# Interface mutations in a minibinder against HmrR

The target is the HTH-type transcriptional regulator HmrR from *Microbacterium foliorum*.

Target sequence: MPEQDLGTAWAAESDEHCLSIGEMVERTGVSERLLRYYEDKGLLHPERTSRGHRMYAPTDIPRANLIRFLIRGGFQTTQIRFLFDCIAHHIDVRPLCGELLVDLQSEVDRINEELQDLTRTRDYIASLLRGPDSRES

Starting binder sequence: SKEEELEQLRSLKEKMEKVKKELEKLYKEKKKELKKSDGGDKEEIKEDLEDLKIMIALAKIIIRKLSKFIAKVAAS

In silico complex, binder last:
Amino acid sequence: MPEQDLGTAWAAESDEHCLSIGEMVERTGVSERLLRYYEDKGLLHPERTSRGHRMYAPTDIPRANLIRFLIRGGFQTTQIRFLFDCIAHHIDVRPLCGELLVDLQSEVDRINEELQDLTRTRDYIASLLRGPDSRES
Amino acid sequence: SKEEELEQLRSLKEKMEKVKKELEKLYKEKKKELKKSDGGDKEEIKEDLEDLKIMIALAKIIIRKLSKFIAKVAAS
């Protein structure tokens, strides 16, 4: 009986469900420049291929379309990020998300945090160059 | 102030409810388009309908969480 293992069957999620940035443009009608802008604002989080190209999940399609629709409806990107952060914290986000939503006047503080985001982006990129397996968990 | 914060949250919720209604209108229009389709583009229309369903579901979740947060602020 081969030894084997149930664990290896779980490791292979298909990347046939992933989309390039060009496929995202085709499926959403959102320009490549806007898709990169949404990522820069923390609204989308595509993964990267081994060559560094963006790789989107199929669920990013309706998410990108919703972001565009919210912006047309007068939402600012910081407001959209707040709303999505509440969803992304799974079902029990009441303590963190409620405090963030209540403190909407901290929009001014969000501008100050954009200056810090440049620093975090630099540090994140540097950690990818150093880290042995920051993506494995 | 507390009342200013509540007004801002209620305004955000109201805007989100308008977005949800617009998405629901688009869903109904797309469903009519599917019914009239001669078959050549039915799969594309079905994909658009699935996208709209997910967008509407996300809008409903956002509205529910905003309602809970507004209630928490009002009670504090």

All structures and binding changes are computed rather than measured, and reflect how a predictive model judges each variant's interface.

## The surface around target Phe75 and Leu66

The first variant, L12M+L58M, alters both binder helices: Leu12, in the first, rests against target Phe75 and Gln79, and Leu58, in the second, against target Leu66. The pair is predicted to boost binding and becomes the current lead. The methionines keep those partners while the binder shifts position. Their flexible side chains may fit the surface more easily, though neither can be credited alone.

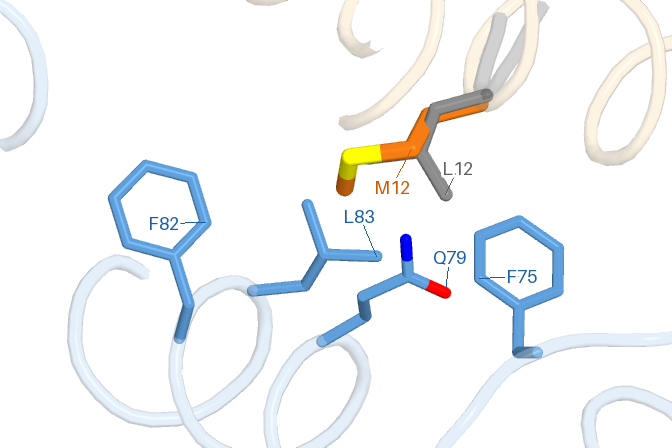
L12M beside target Phe75, Gln79, Phe82 and Leu83, with the old side chain in gray, the new one in orange and target residues in blue. Only one of the repeated predictions is pictured each time, with dashes for its possible hydrogen bonds; a bond that most other predictions lack is treated as absent in the text.

K15P replaces a first-helix lysine that hydrogen-bonds to the backbone of target Gly74 and lies against both that glycine and Phe75. The mutation is predicted to diminish binding sharply, and no reliable complex emerges. Proline probably forfeits the hydrogen bond, and may also distort the helix.

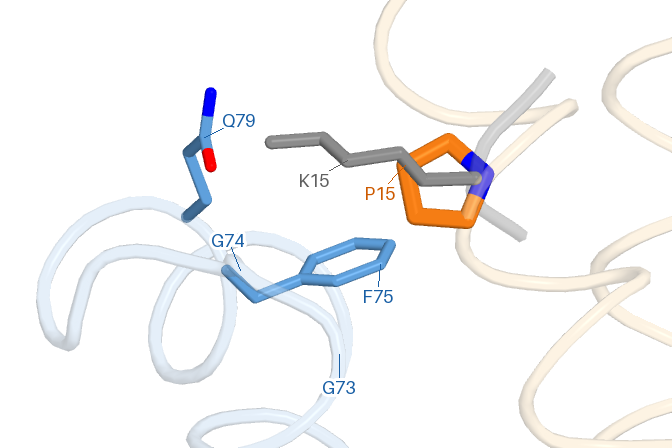
K15P near target Gly73, Gly74, Phe75 and Gln79.

M12D+M16I changes binder Met12, which touches target Phe75 and Gln79, and binder Met16, which touches target Leu70 and Phe75. Predicted binding is greatly diminished, leaving the binder's placement uncertain. Burying a charged aspartate beside an aromatic ring is a plausible cause, although the branched isoleucine could also fit poorly.

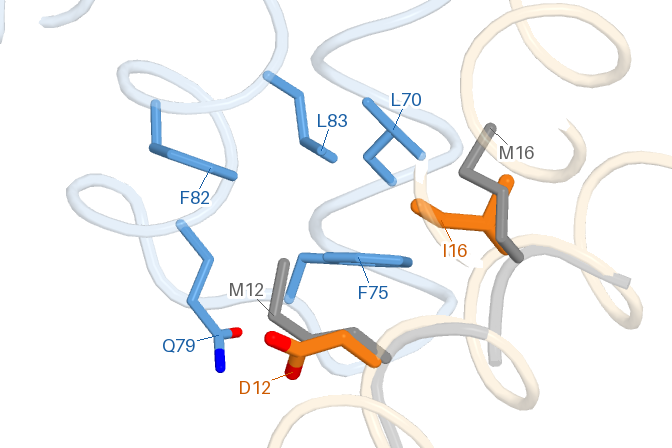
M12D+M16I with target Leu70, Phe75, Gln79, Phe82 and Leu83.

In K15V, valine takes the place of the binder lysine that meets target Gly74 and Phe75. This is predicted to diminish binding severely, with no dependable arrangement of the two chains. Valine retains the backbone amide hydrogen that proline lacks, so their shared outcome suggests that the lysine's reach and polar tip matter.

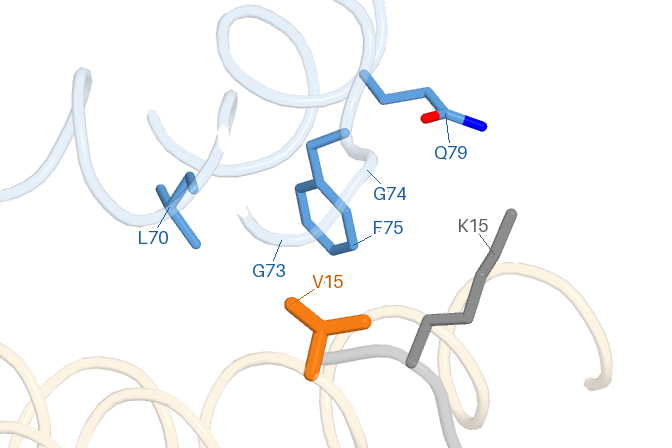
K15V near target Leu70, Gly74 and Phe75.

## The second helix and the rim of the interface

E47V removes the charge from a second-helix glutamate that only grazes target Arg27. Predicted binding is essentially unchanged, and the mutation is not kept. Valine brushes the same arginine, which suggests that the opposite charges contribute little at this edge.

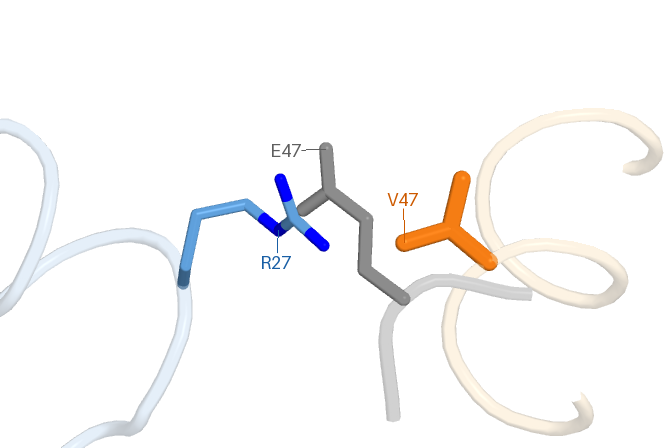
E47V beside target Arg27.

R64K+A74E alters binder Arg64, which forms a salt bridge with target Asp103, and binder Ala74, which has no lasting partner. The pair is predicted to leave binding about where it was, so the current lead stands. The binder shifts, and neither new residue holds a contact with the target. The salt bridge therefore appears dispensable.

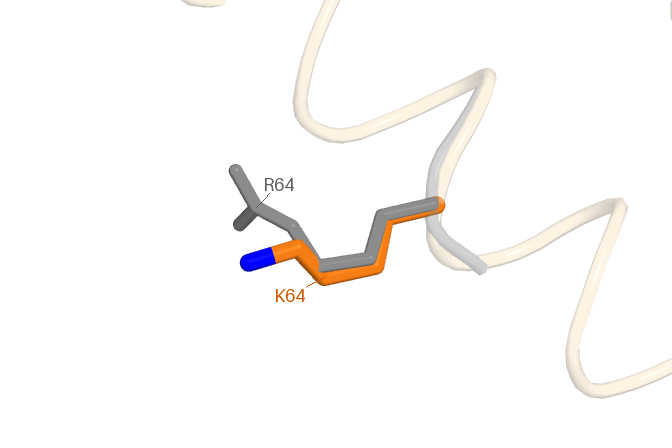
R64K, with no target residue close enough to be drawn.

E47L+I61L combines a change at binder Glu47, in glancing contact with target Arg27, with one at binder Ile61, which lies against target Leu100, Asp103 and Leu104. Together they are predicted to boost binding, and both join the current lead. Binder Leu47 still only skims the arginine, whereas binder Leu61 now meets target Ile87. That change of partners makes position 61 the likelier contributor, but the variant does not isolate it.

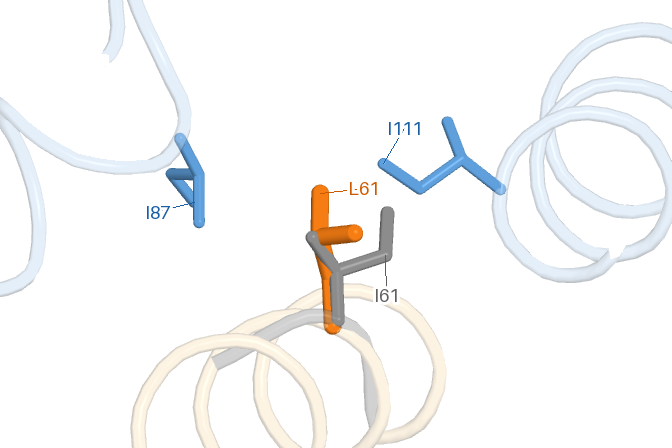
I61L with target Ile87 and Ile111.

L66Y puts tyrosine in place of the binder's own Leu66, which sits against target Leu83. The prediction is for steeply diminished binding, without a trustworthy model of the complex. A rigid ring with a hydroxyl group is probably too bulky or too polar for the space the leucine fills.

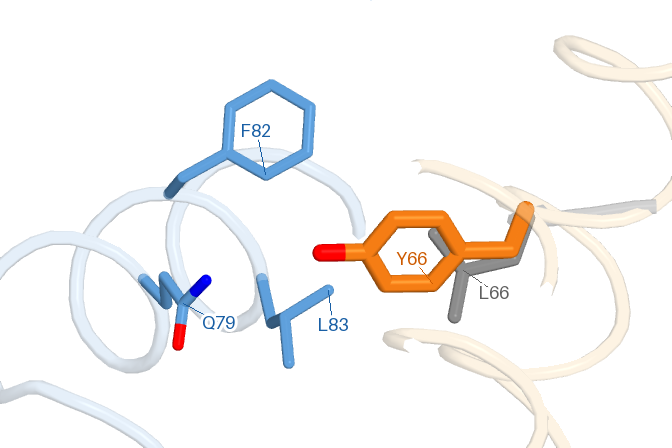
L66Y near target Gln79, Phe82 and Leu83.

Q8H+K72Y changes residues near the two ends of the binder chain, neither in steady contact with the target. The variant is predicted to diminish binding and is set aside. Binder His8 brushes target Gln79, binder Tyr72 meets target Leu100, and binder Phe69 gains a contact with target Leu96. These additions do not explain the loss, and show that new contacts need not improve a predicted interface.

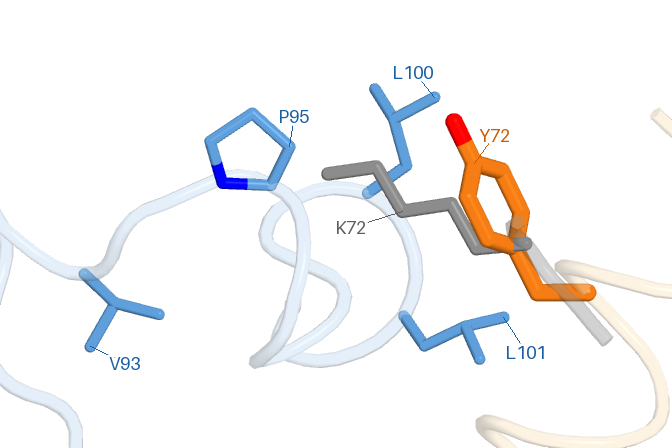
K72Y with target Val93, Pro95, Leu100 and Leu101.

E43V replaces a glutamate early in the binder's second helix that has no stable target partner. Modelled binding is diminished. Valine finds no partner either, so the contacts offer no explanation; its weaker tendency to form helices is one possibility.

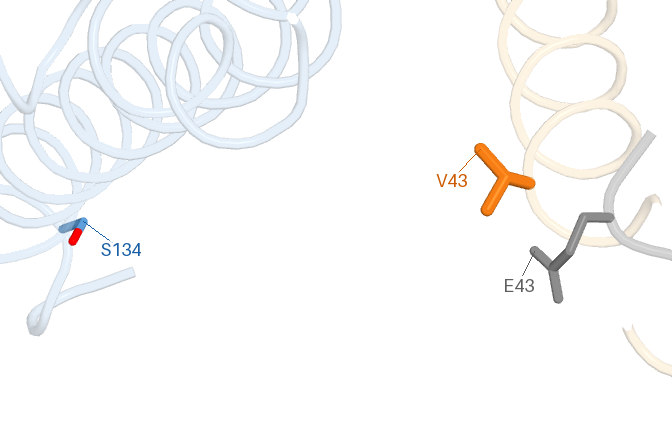
E43V with target Ser134.

## The central hydrophobic face and its flanks

V19G removes the side chain of Val19, in the binder's first helix, from its seat against target Leu70. It is predicted to diminish binding greatly, and the binder can no longer be placed with confidence. Glycine probably leaves a cavity in the interface while also loosening the helix.

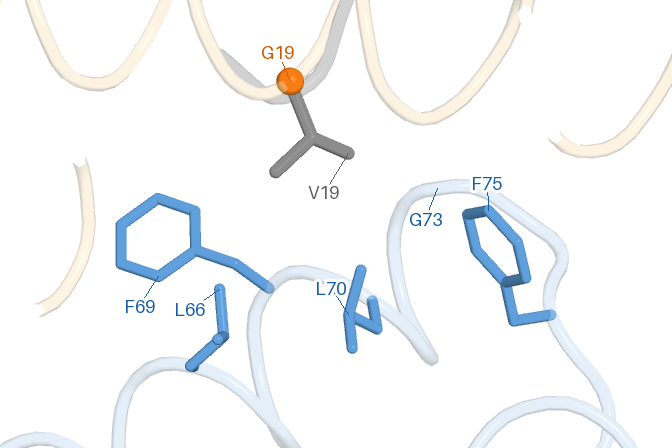
V19G among target Leu66, Phe69, Leu70, Gly73 and Phe75.

K46F+K68R exchanges two second-helix lysines, neither of which engages the target consistently. Predicted binding holds roughly level, and the current lead is retained. Although the binder moves, neither replacement acquires a steady contact, suggesting that these side chains remain outside the binding face.

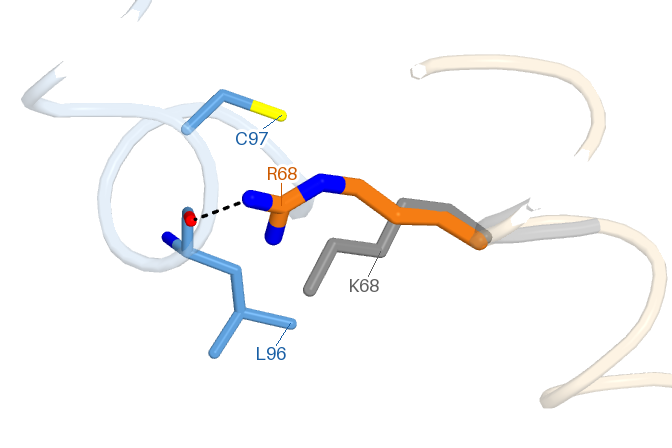
K68R near target Leu96 and Cys97.

M58Y introduces a ring at binder Met58, which in the current lead touches target Leu66 and Phe84. The model predicts little change in binding, so methionine stays. In a shifted complex, tyrosine keeps target Leu66 and trades Phe84 for Ile87. This site seems able to accommodate a larger side chain by exchanging one hydrophobic partner for another.

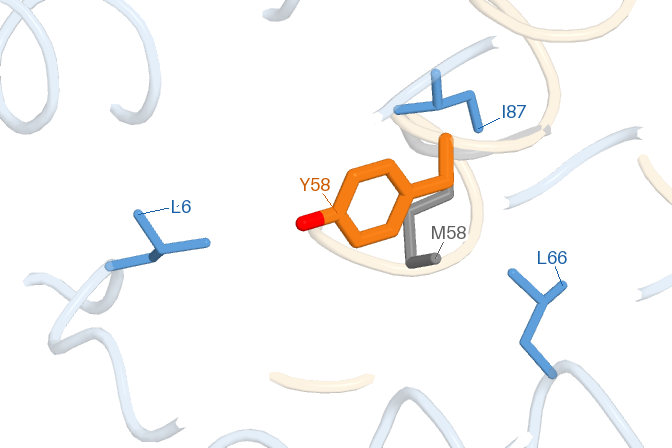
M58Y with target Leu6, Leu66 and Ile87.

I62E+R64Q alters binder Ile62, nestled against target Leu83 and Ile87, and binder Arg64, which by now has no lasting target contact. The combination is predicted to diminish binding drastically and yields no convincing complex. A carboxylate among hydrophobic side chains is the likelier cause, since position 64 tolerates lysine in an earlier variant, but a cost from losing its positive charge cannot be excluded.

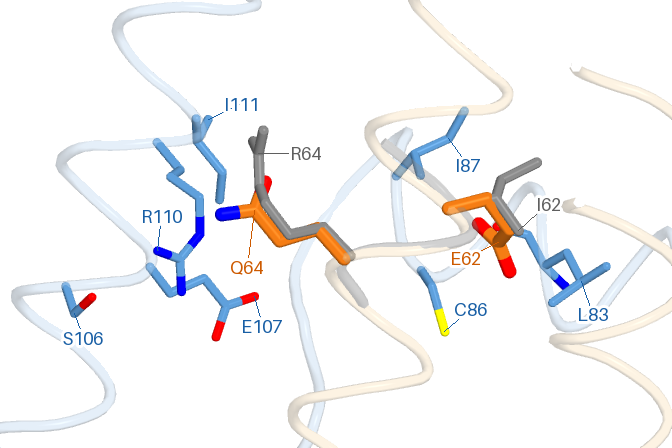
I62E+R64Q with target residues including Leu83, Cys86, Ile87 and Glu107.

L23F+K68Y places aromatic residues at binder Leu23, which leans on target Phe69, and binder Lys68, which has no regular partner. Binding is expected to be strongly diminished, and the docking is uncertain. Phenylalanine may crowd the target's ring, although the tyrosine's effect cannot be separated out.

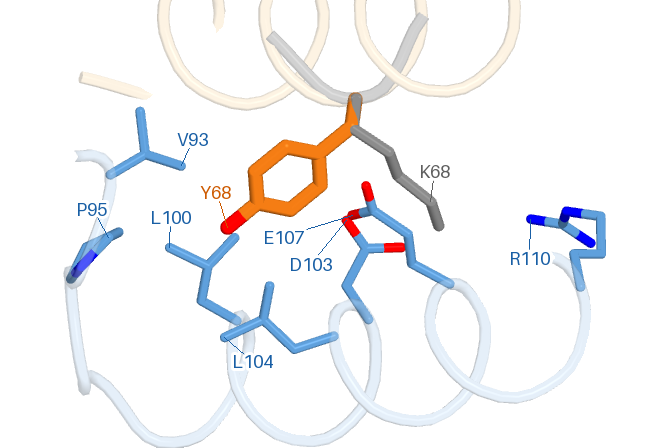
K68Y with target residues including Pro95, Leu100, Asp103 and Leu104.

## Contacts with target Ile87, Phe69 and Gly74

L61N substitutes a small polar amide for binder Leu61, which rests on target Ile87. This single mutation is predicted to boost binding substantially and gives the new current lead. Binder Asn61 only grazes target Ala88, but the complex rearranges: binder Lys65 now lies against target Ile87 and Ala88 and hydrogen-bonds to the latter's backbone. Meanwhile, binder Met12 and Leu66 lose contact with target Leu83, and binder Met58 with target Phe84. The benefit thus appears indirect, with asparagine perhaps allowing a seating of the second helix that neither leucine nor isoleucine favors.

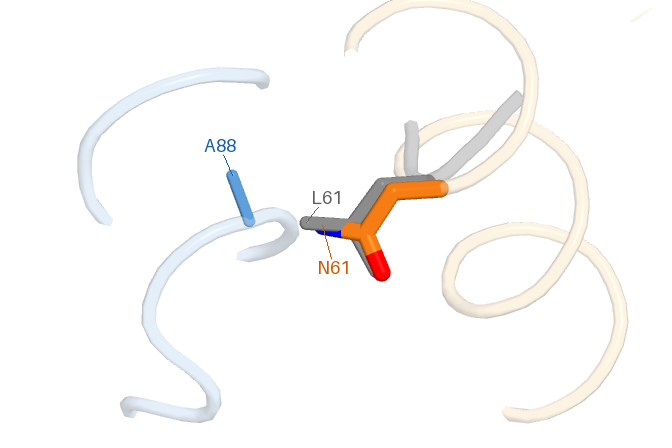
L61N beside target Ala88.

L23F+F69Y changes binder Leu23, still against target Phe69, and the binder's own Phe69, which contacts target Phe82 and Ile87. The pair is predicted to diminish binding sharply, with no reliable bound structure. Both variants containing L23F fare similarly, which points to crowding at position 23. However, that mutation is never tested alone, and the tyrosine's hydroxyl may also be costly to bury.

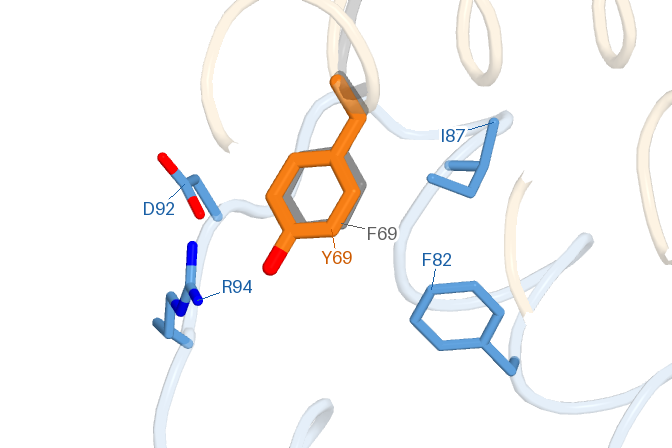
F69Y near target Phe82, Ile87, Asp92 and Arg94.

K15L replaces binder Lys15, which retains its hydrogen bond to the backbone of target Gly74 and its contact with target Phe75. Computed binding is heavily diminished, and the binder's position is left unresolved. Leucine suits a helix and offers hydrophobic surface, so the missing hydrogen bond is the simplest explanation common to leucine, valine and proline.

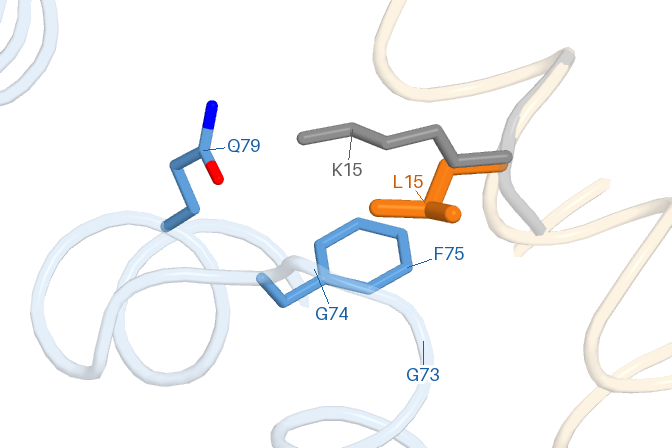
K15L with target Gly73, Gly74, Phe75 and Gln79.

## The interface as a whole

The best design overall carries L12M+E47L+L58M+I61N relative to the start, a combination predicted to boost binding greatly, and its interface is modelled with confidence.

Final binder sequence: SKEEELEQLRSMKEKMEKVKKELEKLYKEKKKELKKSDGGDKEEIKLDLEDLKIMIAMAKNIIRKLSKFIAKVAAS

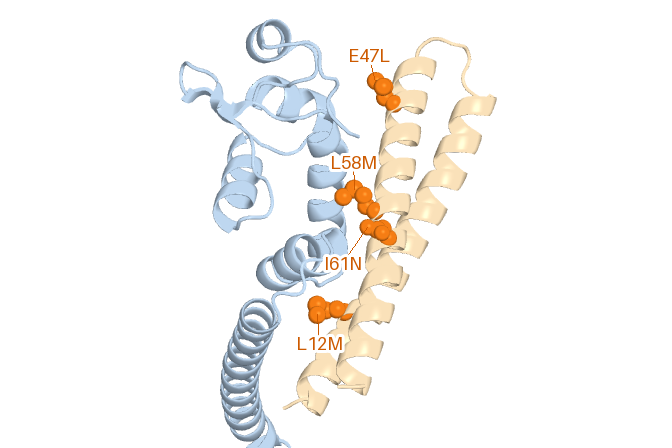
The final complex, with the target in pale blue, the binder in pale orange and the side chains that differ from the start as orange spheres.

The predictions favor a two-helix hydrophobic face secured by polar contacts to the target's backbone. On the binder's first helix, Met12, Met16 and Val19 cover the patch around target Leu70 and Phe75, while binder Leu23 and Leu26 meet target Phe69. These positions appear to need nonpolar side chains of moderate size. Binder position 15 favors lysine over every replacement tried, probably for its bond to target Gly74.

On the second helix, binder Ile54, Met55 and Met58 cover the region around target Pro62 and Leu66, with tyrosine also tolerated at position 58. Binder Ile62, Leu66 and Phe69 supply hydrophobic contacts to target Phe82, Leu83, Phe84 and Ile87. Asparagine is favored at binder position 61, where it accompanies an arrangement in which binder Lys65 hydrogen-bonds to target Ala88 and His90. At the rim, binder Gln8 hydrogen-bonds to target Gln105, and binder Lys72 forms a salt bridge with target Asp92.

Within the binder, the predictions argue against glycine at position 19, tyrosine at 66 and valine at 43. Less directly, because the evidence comes from paired mutations, they also disfavor acidic residues at 12 and 62 and phenylalanine at 23. Overall, they favor keeping the central face filled and hydrophobic, without buried charge or extra bulk where the fit is already close.